# Shaping a minibinder interface with FabZ

The target is the bacterial 3-hydroxyacyl-[acyl-carrier-protein] dehydratase FabZ.

Target sequence: MIDPAQSILDIRQILGLLPHRYPFLLVDRVVEYVPGDYIKAYKNVTMNEPFFQGHFPGVPVMPGVLIMEALAQAGGILVVKSTDTAVEDKLFLFTGIESVRFRKPVYPGDKLELHCRLLKHKLKLWKMEGRAYVDGKLAAEAVMTAAVTNREDM

Starting minibinder sequence: SPEEYAALHAGDLDELLTYFAENIDSEMIGAYDGLDEFKAFLEWLISVPGIPESVVDKAKELIRKMREVIRRRR

This is the structural model for those sequences.
């Protein structure tokens, strides 16, 4: 059931919003977003993920760095959707991360829920809180920053 | 363009790997066994076709730091 914030984005739309591709595109679907406020997205974590090729003697665990990258990508979609400019005219630059906490591991079979909310937006700088959940329980969190600039300013 | 694509990938991973390298002993590595798994992930990352040189360099430096951290904890 979708509430009044009902903005759903499938993978075809996400491919138009983010430059990331295989094996580093980590957002499968957006289930809700409110421009200037928050986004809720997810990634299905499967046994067939390319980042499990490293072989572990035990149960594979999704690398924490990639959980943070997934949160950054969800935040990137929120930033793009909170501006009035086509993505091809902008360059989204991840500029920092802090207050990273891992609460529980993420395993194959998990639906990794990616929640980002805008904390502060000033000029080209965006600060967001990211929280990742599995089965309603907090698995990881961080505060992220990004800069959005025009491609011609490069 | 390939240069812009590489720059975007390098930026995300560069920042994340930098943070992890600075904080490997504190918050992101909880259990002893997670360090070996993270090191294996970094080794895979280096092997990804098209991965930017800057990310490779950061991953190699982090692998070196992790070997020292693992040695100290054992």

All structures and binding outcomes here are predictions, with no measurements behind them.

## The first helix and its neighbors

For the D12S variant, predicted affinity rises relative to the starting design. D12, in the binder's first helix, hydrogen-bonds to target H20 but holds a negative charge close to target E69. Serine hydrogen-bonds to E69 instead and keeps the contact with target F94. The gain probably comes from replacing a repulsion between carboxylates with a compatible polar pairing. This variant becomes the incumbent, the best design so far and the basis for further mutations.

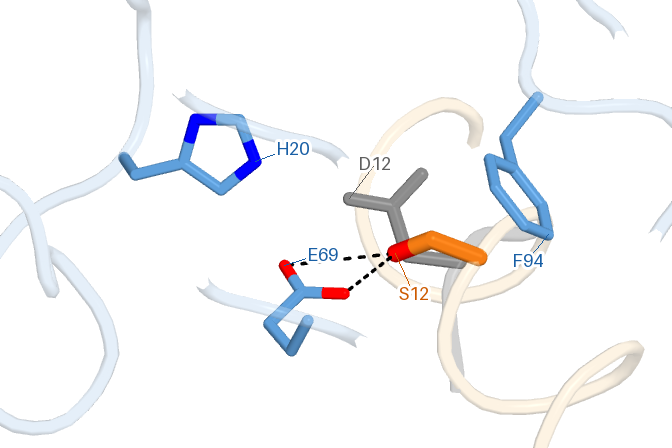
D12S is shown with target H20, E69 and F94, the old side chain in gray, the new one in orange and target residues in blue. The close-ups each come from a single predicted structure, whose polar contacts are dashed; the description keeps to bonds found in a majority of the models.

The Y5L variant does essentially nothing to predicted binding. In the first helix, Y5 rests against target P19 and H20 and hydrogen-bonds to the backbone of R21, whereas leucine finds no lasting partner. Elsewhere, binder L17 gains a contact with target V65. Either the tyrosine contributes little or the new contact offsets its loss. The incumbent keeps Y5.

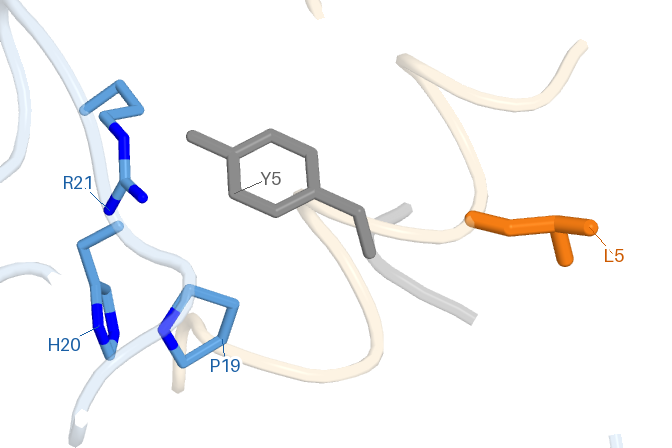
Y5L is shown beside target P19, H20 and R21.

## The faces of the first and third helices

Variant E15P/W44S is predicted to be strongly affinity-lowering. In the incumbent, E15 of the first helix lies against target F94 and T95. W44 of the third helix touches target P23, F24, P50, F51 and Q53 and hydrogen-bonds to the P50 backbone. The variant has no reliably modelled bound position and is discarded. Proline may disrupt the helix, and serine removes a broad aromatic surface, but this pair cannot separate the effects.

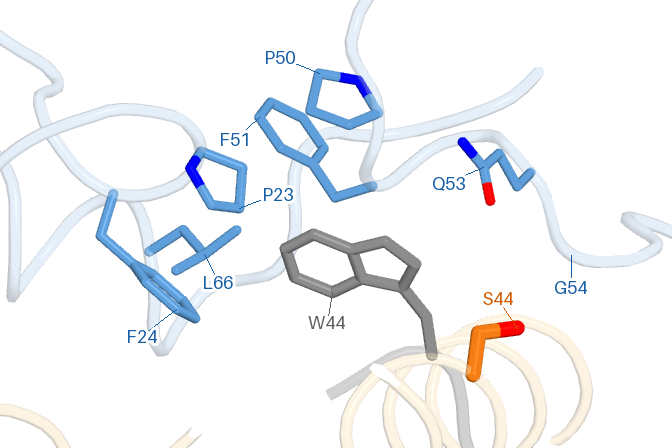
W44S is overlaid on the incumbent's pose near target P23, F24, P50, F51 and Q53.

For the E4R/L17S/V48L variant, computed affinity falls sharply. Binder E4, early in the first helix, forms a salt bridge with target R151. L17 in the same helix has no stable target partner, and the binder's loop residue V48 touches target P23 and F24. The variant's placement is uncertain, so explanations are tentative: arginine may repel target R151, and serine may weaken the binder's own hydrophobic packing. None of the mutations is kept.

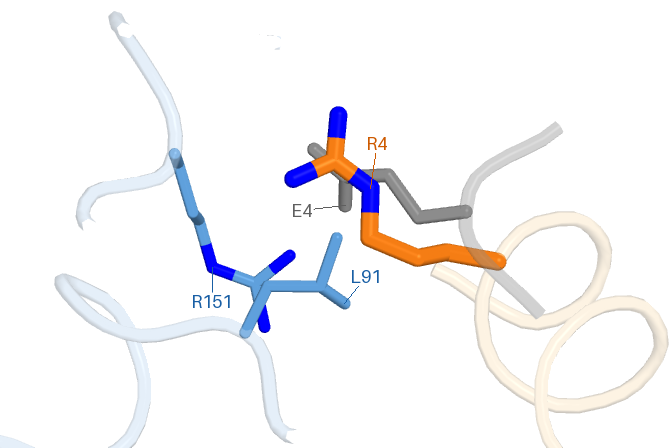
E4R is overlaid on the incumbent's pose beside target L91 and R151.

The L13P/E15V/F20Y variant greatly reduces predicted binding. Along the incumbent's first helix, L13 touches target F24, E15 touches target F94 and T95, and F20 fits among target G64, V65, M68 and F102. No dependable complex emerges for the variant. Proline lacks the amide hydrogen that a helix uses, valine is a poor helix former, and tyrosine brings a hydroxyl to a largely nonpolar site. Any of these could contribute, and the incumbent stands.

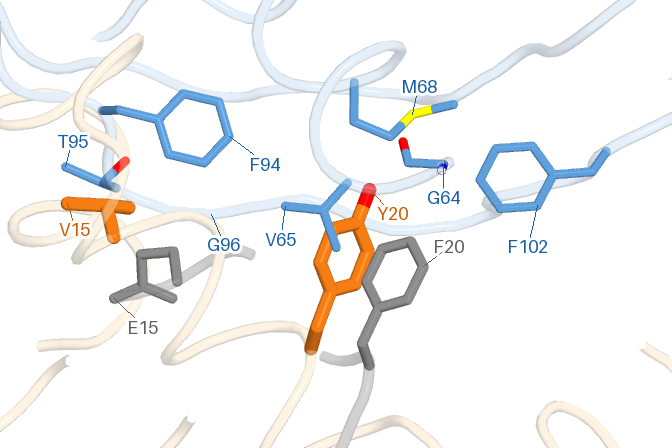
F20Y and E15V are overlaid on the incumbent's pose with target G64, V65, M68, F94, T95 and F102.

Variant W44S is classed by the prediction as strongly affinity-lowering. This mutation alone leaves the binder without a convincing position on FabZ, so it would suffice to explain the E15P/W44S result. Serine is presumably too small and polar to replace an indole ring spread over target P23, F24, P50 and F51. The incumbent retains W44.

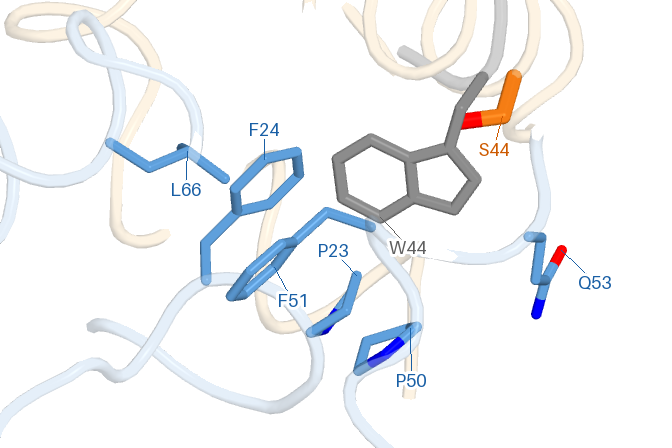
W44S alone is superimposed on the incumbent's pose among target P23, F24, P50, F51, Q53 and L66.

## Around target F24 and F102

For the H9M/S12P/Y32E variant, modelled affinity falls steeply. In the incumbent, H9 of the first helix touches target F24, S12 hydrogen-bonds to target E69, and the loop residue Y32 leans on target F102. The variant cannot be placed with confidence and is dropped. Proline removes the serine hydroxyl and may distort the helix, while glutamate replaces an aromatic contact with a charge, but no single cause is isolated.

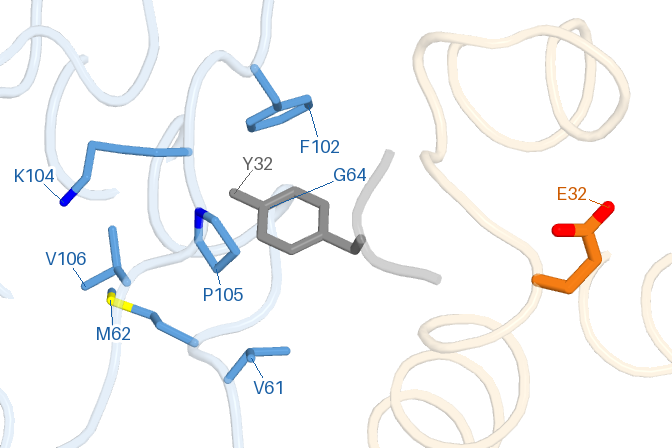
Y32E is overlaid on the incumbent's pose near target M62, G64, F102 and P105.

The H9M/M28E/G30N variant improves predicted binding. Binder M9 keeps the histidine's contact with target F24, and its flexible, nonpolar side chain may suit that ring better. In the second helix, M28 rests on target V100 and F102, whereas E28 only grazes these and R101, a possible charge partner. Binder position 30 has no steady contact before or after, and binder E4 gains one with target L91. The contacts do not single out a cause, and all three mutations enter the incumbent.

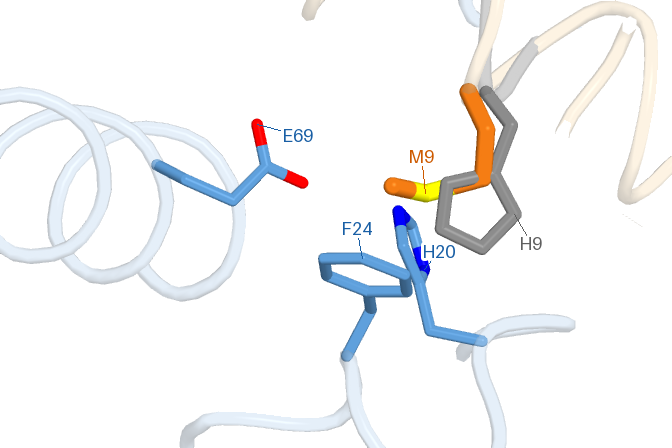
H9M is shown with target H20, F24 and E69.

Variant F20I is predicted to be affinity-lowering. Phenylalanine reaches from the first helix to target G64, V65, M68 and F102, but isoleucine reaches only V65. Since both side chains are hydrophobic, the loss suggests that this site favors the length and flat shape of the ring. F20 stays.

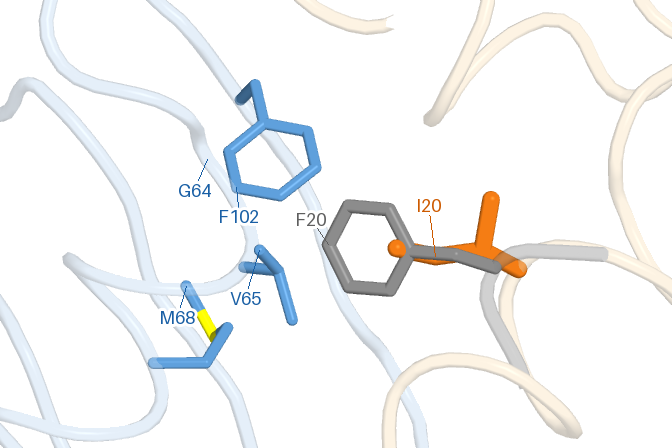
F20I is shown among target G64, V65, M68 and F102.

## The target's F94 strand and its loops

For the G11Q variant, predicted affinity falls relative to the incumbent. G11 of the first helix scarcely meets target F94, and glutamine adds a hydrogen bond to that residue's backbone. Binder F41 also gains contacts with target F24 and F51. However, binder W44 loses its bond to the target P50 backbone and its contact with F51, and binder V48 leaves target P23. These distant losses may outweigh the gains, and the variant is set aside.

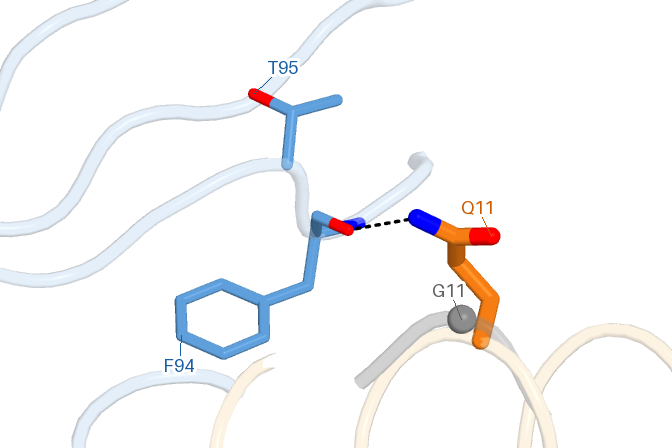
G11Q is shown beside target F94 and T95.

The L45V/V48L variant reduces computed binding. Shortening L45 in the third helix removes its contact with target F24. In the following loop, L48 keeps the valine's contact with target F24 but not with P23. Elsewhere, binder E37 gains contacts with target P60 and V61, while binder E4, F20 and F41 lose target L91, G64 and P63, respectively. Poorer nonpolar packing is a plausible cause, and neither mutation is kept.

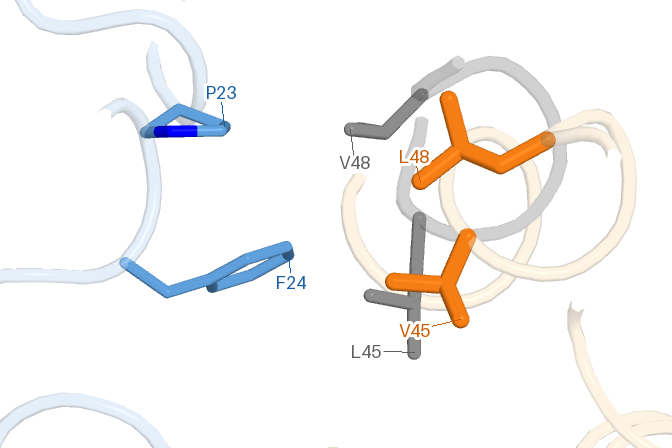
V48L and L45V are shown with target P23 and F24.

## Around target G64 and V65

Variant G11Q/D33Q/E37A is predicted to be affinity-enhancing. Binder Q11 again hydrogen-bonds to the backbone of target F94. In a binder loop, Q33 preserves the aspartate's bond to the target G64 backbone and adds contact with P63. In the third helix, A37 settles against target F56, which glutamate only brushed. Because G11Q alone was unfavorable, the benefit probably depends on one or both of its companions, which remove negative charges near nonpolar surface. All three are carried forward.

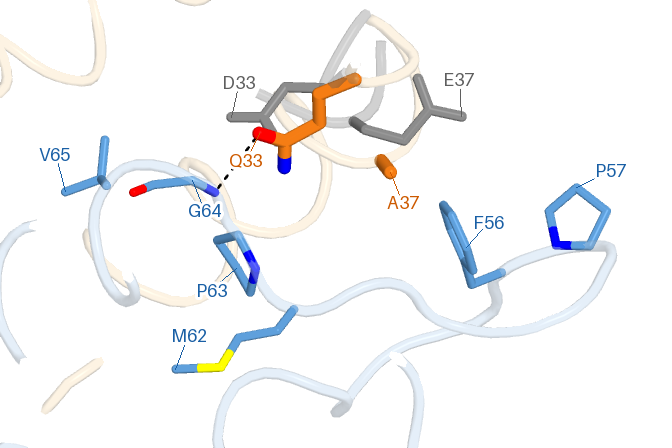
D33Q and E37A are shown with target F56, P57, P63 and G64.

For the F38M variant, expected affinity falls. Both side chains reach from the third helix to target V65, so the local contacts do not explain the result. Binder A40 loses target F56 and binder V48 loses target F24, which may reflect a shift in how the binder sits. The incumbent is unchanged.

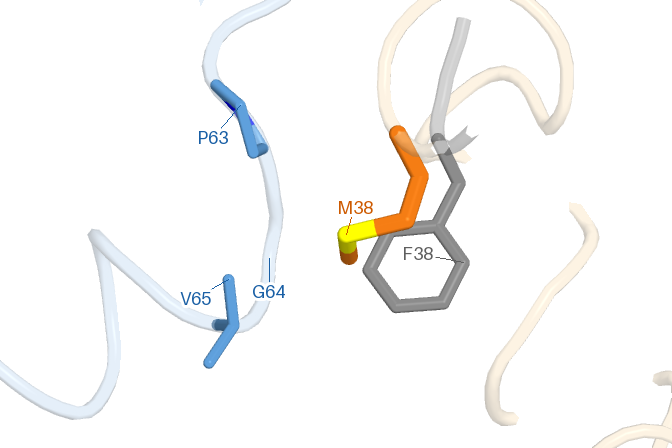
F38M is shown beside target P63, G64 and V65.

The A10L/F38E variant improves predicted binding. In the first helix, L10 reaches target F24, where alanine had no stable contact. Binder F38 touched only target V65, but E38 lies against P63, G64 and V65 and hydrogen-bonds to the backbones of the latter two. These residues begin a target helix, where free amide groups generally suit a carboxylate.

Binder Y5 and M9 also gain hydrogen bonds to target P19 and H20, respectively, while binder E4 loses its salt bridge with target R151. Either mutation could account for the net gain, and both join the incumbent.

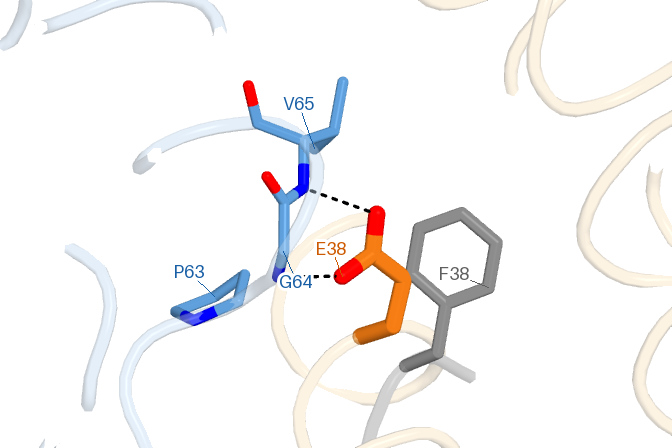
F38E is shown beside target P63, G64 and V65.

## Around target M68 and I97

Variant M9N/L16Y is computed to be affinity-lowering. In the first helix, N9 keeps the backbone hydrogen bond to target H20 but loses methionine's contacts with R21 and F24. Binder L16 sits among target M68, E69, F94 and I97. Tyrosine keeps only M68 of these, turning toward target G64, V65 and F102 and bonding to the V65 backbone. Despite some new packing nearby, binder Y5 and Q11 lose their hydrogen bonds to the target backbone. The larger ring may displace the helix, though its effect is not isolated. The variant is not adopted.

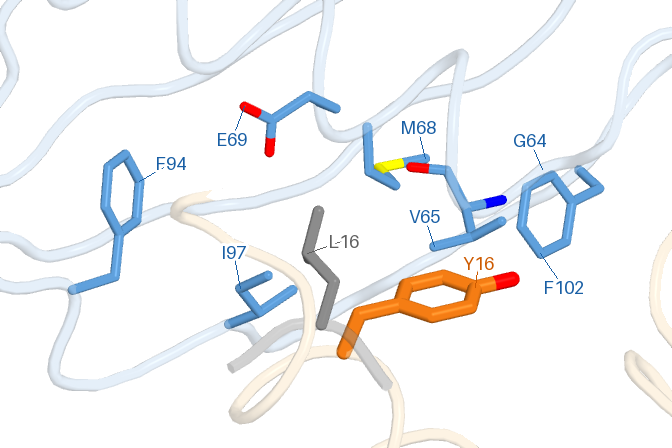
L16Y is shown among target G64, V65, M68, E69, F94, I97 and F102.

For the L17F/Y19N/F20N variant, predicted affinity falls far below the incumbent's. In the first helix, L17 only skims target V65, Y19 covers target I97 and V100, and F20 fills the site beside target M68 and F102. No trustworthy bound arrangement is found for the variant, and it is rejected. Replacing both rings with small polar amides probably removes important packing, consistent with F20I, although L17F may also contribute.

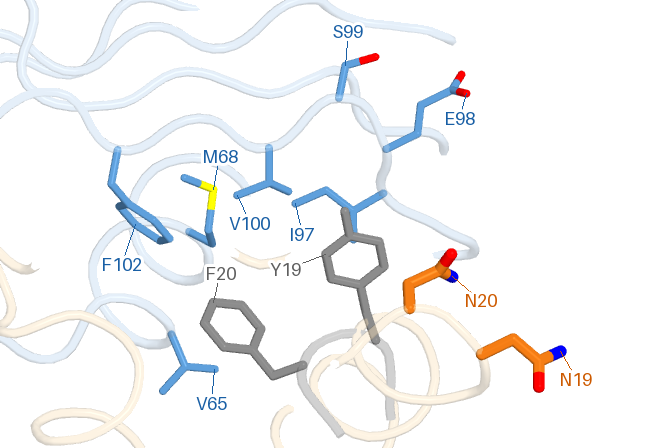
F20N and Y19N are overlaid on the incumbent's pose near target V65, M68, I97, V100 and F102.

## The whole interface

The best design is the incumbent established by A10L/F38E. It carries H9M/A10L/G11Q/D12S/M28E/G30N/D33Q/E37A/F38E, has a confidently modelled interface, and is predicted to bind far better than the starting design.

Final sequence: SPEEYAALMLQSLDELLTYFAENIDSEEINAYQGLDAEKAFLEWLISVPGIPESVVDKAKELIRKMREVIRRRR

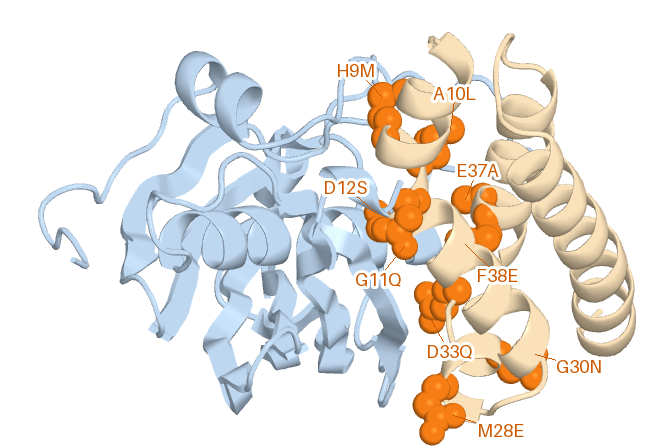
The final complex is shown with the target in pale blue, the binder in pale orange and side chains that differ from the start as orange spheres.

The predictions favor a broad hydrophobic face built on the binder's first and third helices. Single mutations give the clearest support to W44, over target P23, F24, P50 and F51, and to F20, among target V65, M68 and F102. The modelled contacts also suggest leucine at binder position 16, aromatic rings at 19 and 41, and nonpolar side chains at 9, 10 and 45 around target F24.

Among polar groups, the predictions favor neutral serine over aspartate at binder position 12, next to target E69. With support only from combined mutations, they also favor glutamate at 38 against the target G64 and V65 backbone, uncharged residues at 33 and 37, and glutamate at 28, which forms a salt bridge with target R101 in the final model.

They disfavor shrinking binder W44 or F20 and placing methionine at 38. Proline in the first helix also looks best avoided, though it appears only alongside other mutations. A new hydrogen bond does not by itself ensure better predicted binding, and has to be weighed against the contacts lost elsewhere.